Q: The target is the toxin RelG: MQNSSGMKTSTGDKYLICYEENVVHKDIPNLPKTIWSRIKEIVKERLTFSPEKAGDPLLGEFKGHRRIRSGDYRLVYRISKLERTVIITAIEHREYIYKS

The starting nanobody, numbered sequentially along its chain, is: QVQLQESGGGLVQPGGSLRLSCAASGFTDNKGFLSWVRQAPGEGREWVSSIRLSNGQTFYAKSVKGRFTIARDNVKNTLYLLMDSLKSDDTAVYYCAKVSEEWGGPFDSWGQGTQVTVSS

Here is the predicted structure of the unmutated complex.
């Protein structure tokens, strides 16, 4: 017999990590493997337990979001404290200069 | 090892329809996604659509939602892209690609591509 309701409430220290569809299908597949590995580590180590302390808050049109840098890339996220969920909304190169 | 081979590309008029196929083999589990990705001349790759292998959930880029349909035949291990209401902007080489990590990751397998040309 599953005790899903008790397990959910008793493990509330961790945040659930969710990625928006555009991140999963557009941003992540285009990352170098080494960058994706670093981002997974950041998510595991910093966002699962203390997302409010992990990144810097953003202002203006991105108010309510936070940012963590990893080399030339940044991970943008927001926090739903009610649902104890971190929603990753972008993983993008910090500055683009297109080179052919 | 994973092998992907696209077919079904061709020349169509604006407003026309086309069905692409991707024969897929060599999967060791049902994790990850099969995707369609396209590349127009002189442009970068553009994700088009994906289907999650474990549960069949489908996803579409905004530029094709409502016009394209992704589908998979699990028995034949064939991925399809049904393209309706084609526009000149849809002209591209269409690739079938795979992400092997269940919750997302880099594309790690690619087909050779099939050319779709939409012109009057």

A: All structures and mutation effects here come from computed predictions, not measurements.

Q: Briefly, what do the binder mutations S50V and E101D do to binding?

A: They are predicted to impair it severely, so the start remains the working design. S50 in CDR2 hydrogen-bonds to target H25, while E101 in CDR3 hydrogen-bonds to target W36 and forms a salt bridge with K40. The variant cannot be placed reliably. Valine lacks the hydroxyl and aspartate has less reach, so either could be responsible.

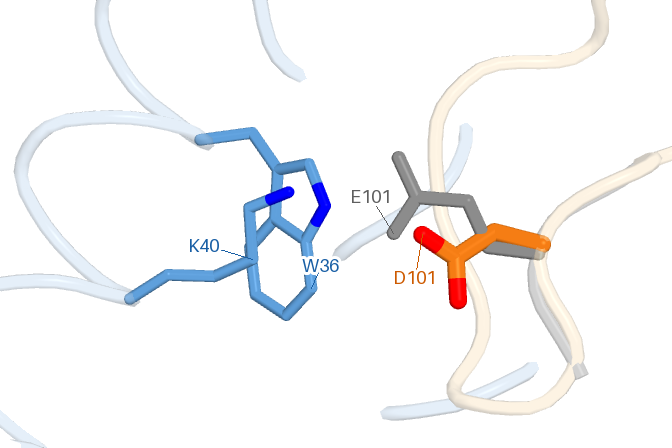
E101D laid onto the earlier pose near target W36 and K40, with the old side chain gray, the new one orange and target residues blue. Each close-up shows one of several predicted models, with close polar atoms joined by dashes; the description keeps to bonds found in a majority of the models.

Q: After W103F and F107W, does binding go down?

A: No, predicted binding goes up, and both CDR3 mutations are kept. Residue 103 only grazes target V24 either way. W107 retains the backbone hydrogen bond and packing with target P29, and its larger ring also reaches N30. That may help, though this step cannot separate the two mutations.

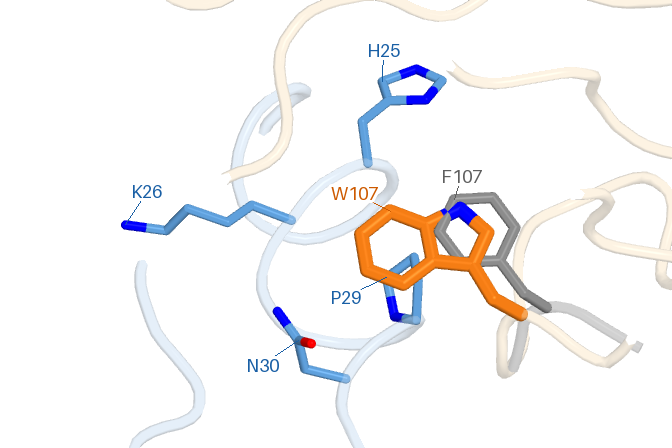
F107W beside target H25, K26, P29 and N30.

Q: Does G104W with P106D improve binding, or is it a liability?

A: The pair is a major predicted liability and is dropped. In CDR3, G104 lightly touches target V24, I28 and W36, and P106 rests against K33 and W36. No dependable pose emerges afterwards. Tryptophan may be too bulky, or losing proline may loosen the loop.

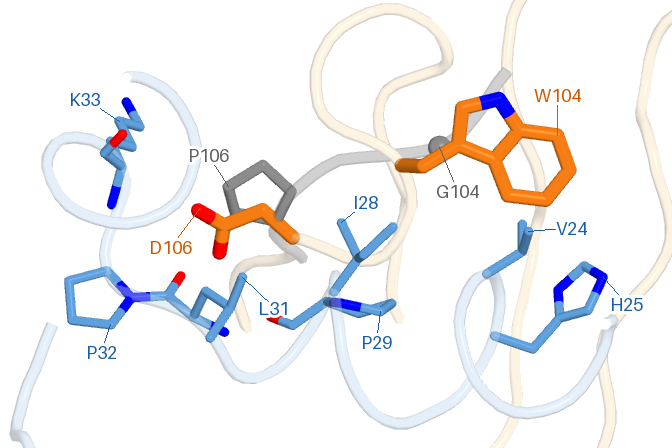
G104W and P106D laid onto the earlier pose near target V24, I28, P29 and K33.

Q: What about F33L and binding?

A: It weakens in the prediction, so F33 stays. This CDR1 ring lies against V24 and H25 on a target helix, whereas leucine keeps only H25. The smaller side chain seems to cover that surface less well.

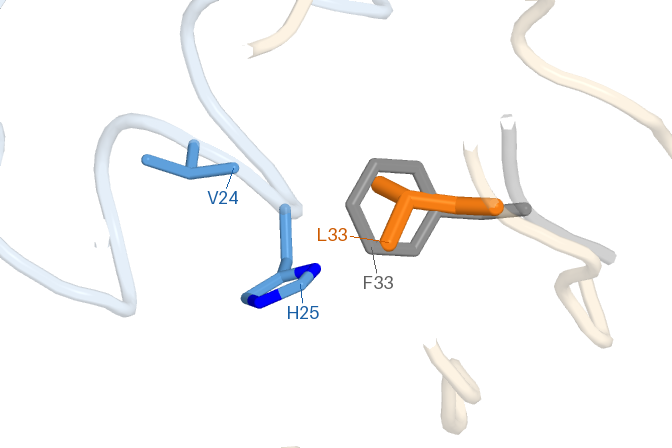
F33L beside target V24 and H25.

Q: Does binding fall after F59Y?

A: No, it is predicted to stay about level, and the working design keeps F59. Either ring at this CDR2 position sits against target E21 and H25, so the added hydroxyl appears to contribute little.

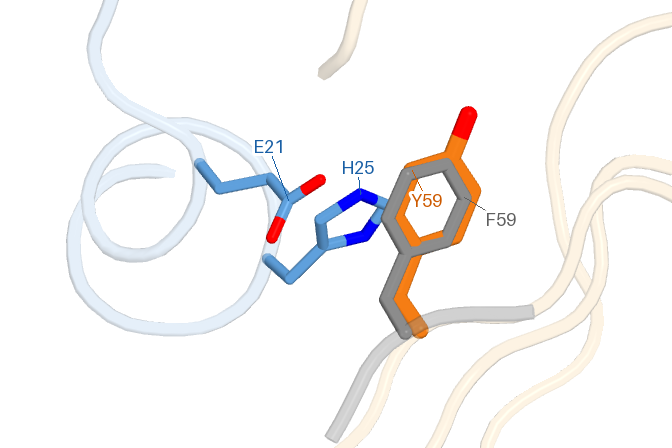
F59Y beside target E21 and H25.

Q: Is P106E an improvement or a liability?

A: A large liability for modelled binding, and it is discarded. Proline's fit against target K33 and W36 gives way to an uncertain pose. Glutamate might seem a good partner for the lysine, but proline's compact ring and backbone restraint probably matter more than charge.

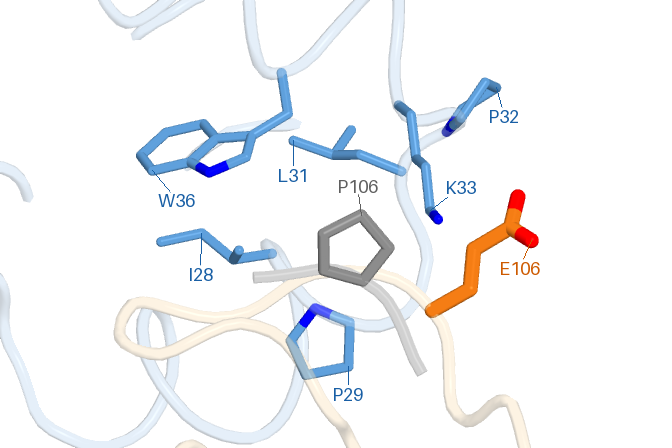
P106E near target P29, K33 and W36.

Q: In short, how does F33W affect binding?

A: It lowers predicted binding, so F33 stays again. Tryptophan keeps target V24 but loses H25, and binder S50 also stops packing against H25. With both a smaller and a larger replacement faring worse, phenylalanine looks well sized for this spot.

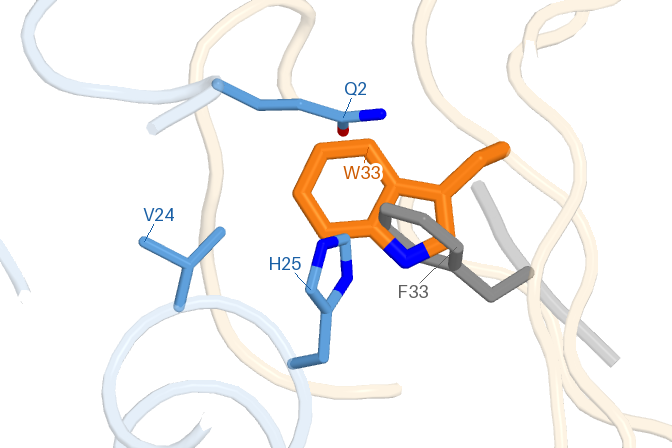
F33W near target V24 and H25.

Q: With W107F, does binding decrease?

A: Yes, computed binding decreases, and W107 is retained. Phenylalanine preserves the backbone hydrogen bond and packing with target P29 but no longer reaches N30, and binder framework residue R45 loses its hydrogen bond to N30 too. Since F103 is unchanged, this suggests that tryptophan contributes to the earlier paired gain.

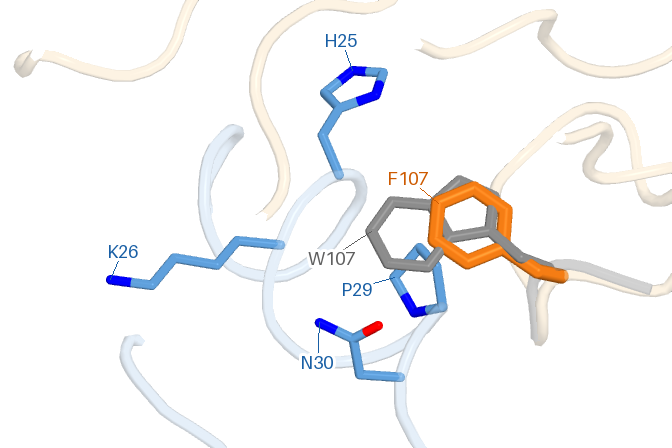
W107F beside target H25, K26, P29 and N30.

Q: Do E101D and W107L help binding or hurt it?

A: They are expected to hurt it badly, and neither is kept. E101 engages target W36 and K40, and W107 covers P29 and N30, but the variant has no trustworthy pose. Shortening the acid and removing the aromatic ring could each cost contacts.

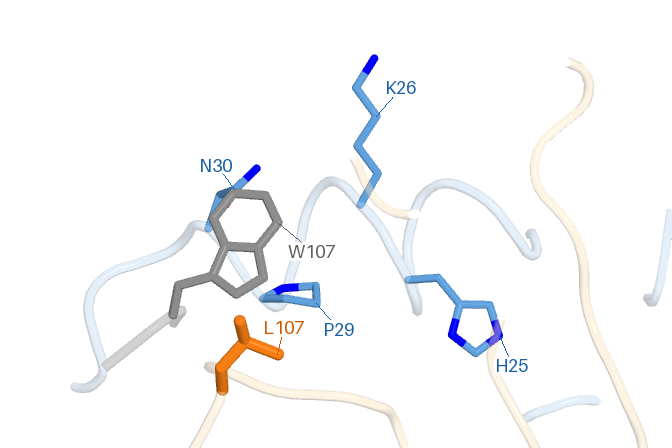
W107L beside target H25, K26, P29 and N30.

Q: Briefly, F59N together with E101D?

A: Predicted binding drops sharply, so the working design is unchanged. F59 leans on target E21 and H25, and E101 bonds with W36 and K40. With both replaced, the binder's placement is too uncertain to read contacts, and this step alone cannot assign the loss.

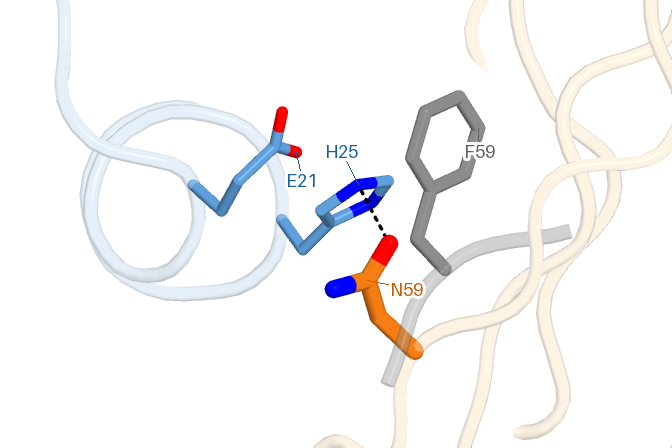
F59N beside target E21 and H25.

Q: After F59N alone, does binding go down?

A: No, it rises in the prediction, and N59 joins the working design. Asparagine gives up the ring's contact with target E21 but stays against H25 and adds a hydrogen bond to it, plausibly suiting the polar histidine. This points to E101D as the damaging mutation in the previous step.

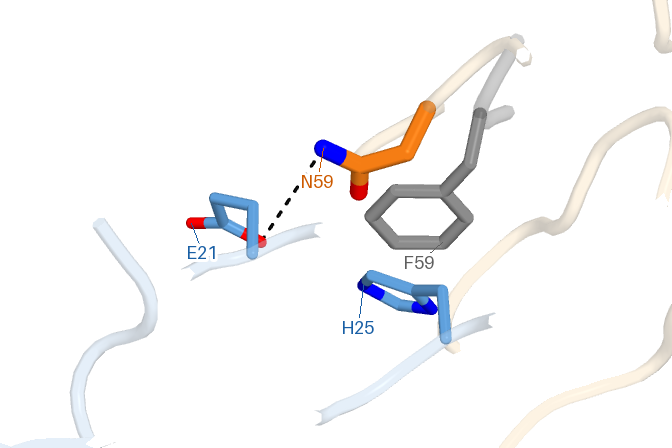
F59N on its own beside target E21 and H25.

Q: Are R52S and G105F a benefit or a liability?

A: A severe predicted liability, so both are left out. R52 in CDR2 only skims target V24 and H25, as G105 in CDR3 does I28, P29 and W36. The variant lacks a reliable pose, which such faint contacts do not explain. Perhaps the loop needs glycine's small size or flexibility, but R52S may also matter.

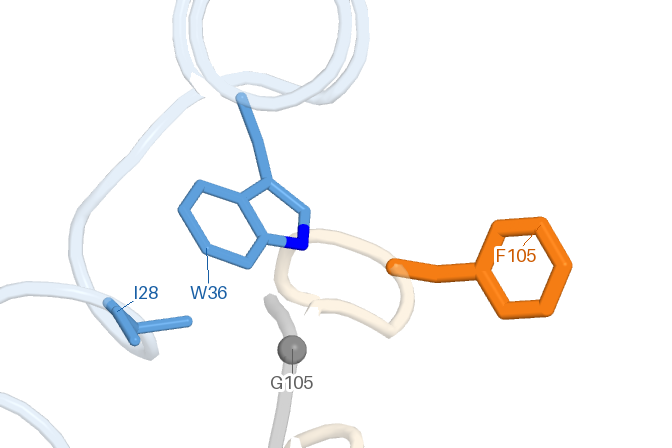
G105F near target I28 and W36.

Q: What do Q57K and E101V do to binding?

A: They greatly impair modelled binding and are set aside. Q57 in CDR2 hardly meets target E21, whereas E101 has its bonds to W36 and K40. No convincing pose remains. Valine can make neither side-chain bond, so it is the likelier cause, although it is not isolated here.

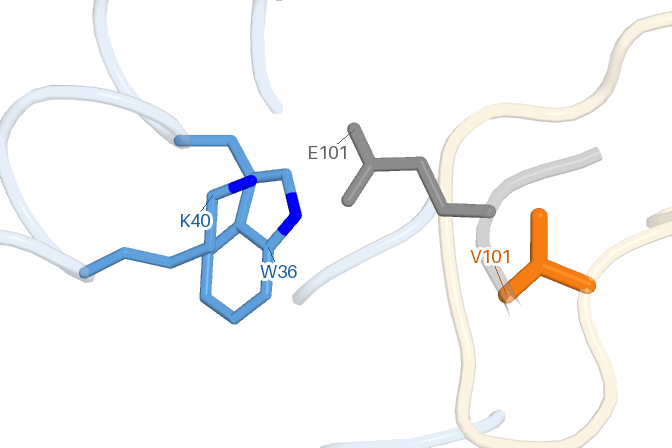
E101V near target W36 and K40.

Q: Does binding decline with G104M?

A: No, it is predicted to strengthen, and M104 is carried forward. Glycine merely brushes target V24, I28 and W36, while methionine nestles against them and reaches Y19 on a strand. Its flexible, nonpolar chain seems to fill a hydrophobic patch, outweighing the loss of binder F33's contact with V24.

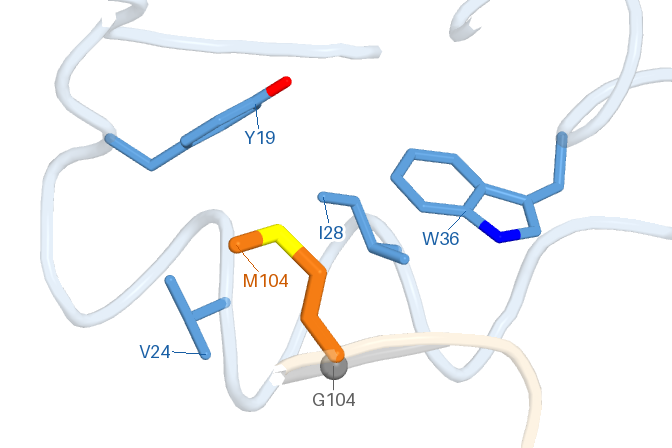
G104M among target Y19, V24, I28 and W36.

Q: Does G105M with P106Y improve binding, or work against it?

A: It works strongly against predicted binding, and the pair is dropped. G105 sits at the edge of target I28, P29 and W36, and P106 presses on K33 and W36. The variant cannot be positioned with confidence. Added bulk or an altered loop shape could explain this, with either mutation at fault.

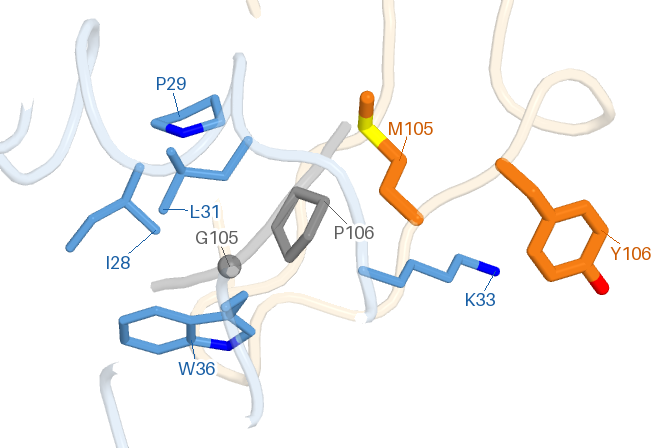
G105M and P106Y laid onto the earlier pose near target I28, P29, K33 and W36.

Q: And W107F, now that N59 and M104 are present?

A: It has little effect on computed binding, and W107 stays. As before, the contacts with target P29 survive, while packing on N30 and binder R45's hydrogen bond to N30 disappear. Those contacts do not explain the different outcome, though the gains elsewhere may make N30 less important.

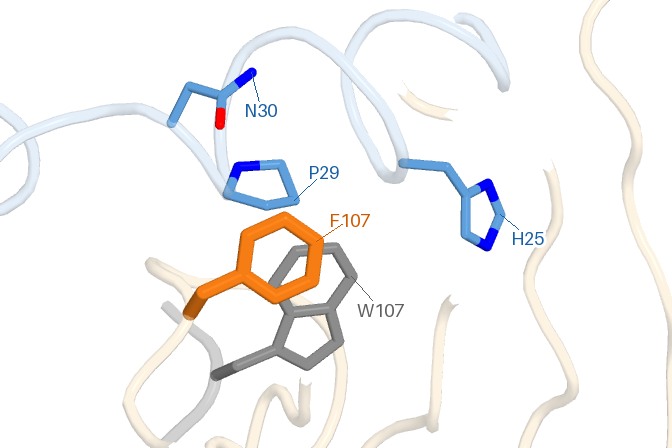
W107F beside target H25, P29 and N30.

Q: After N59Y, does binding go down?

A: No, predicted binding holds about level, and N59 is retained. Tyrosine loses the hydrogen bond to target H25 but lies against both H25 and E21. In this background, broader packing seems to compensate for the polar contact.

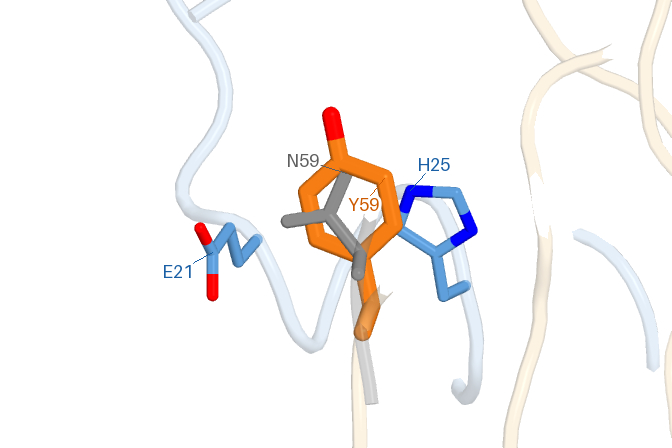
N59Y beside target E21 and H25.

Q: Which design comes out best overall?

A: The one carrying F59N, W103F, G104M and F107W, which has a confidently modelled interface and is predicted to bind far better than the start: QVQLQESGGGLVQPGGSLRLSCAASGFTDNKGFLSWVRQAPGEGREWVSSIRLSNGQTNYAKSVKGRFTIARDNVKNTLYLLMDSLKSDDTAVYYCAKVSEEFMGPWDSWGQGTQVTVSS

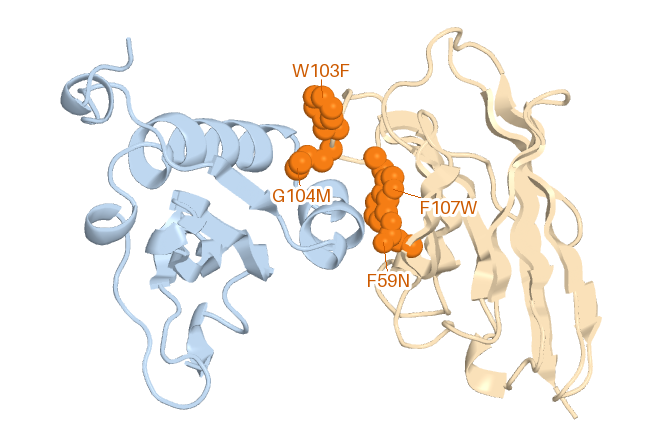
The whole final complex, with the target pale blue, the binder pale orange and side chains that differ from the start as orange spheres.

Q: What does this target want from a binder?

A: The predictions favor a binder that surrounds target H25 and lays CDR3 across I28, P29 and W36. Around H25 sit binder F33, W47, S50 and N59. Position 33 prefers phenylalanine to leucine or tryptophan. At 59, hydrogen-bonding asparagine beats phenylalanine, though tyrosine does about as well as asparagine once M104 is present.

In CDR3, they favor glutamate at 101 to reach target W36 and K40, methionine at 104 for the hydrophobic patch, and proline at 106 against K33 and W36. Position 107 suits an aromatic ring over target P29, with tryptophan's advantage depending on the rest of the design.

They argue against shortening E101 or putting an acid in place of P106. Removing the charge at 101, enlarging G105 and placing tryptophan at 104 also look risky, although that evidence comes only from paired mutations.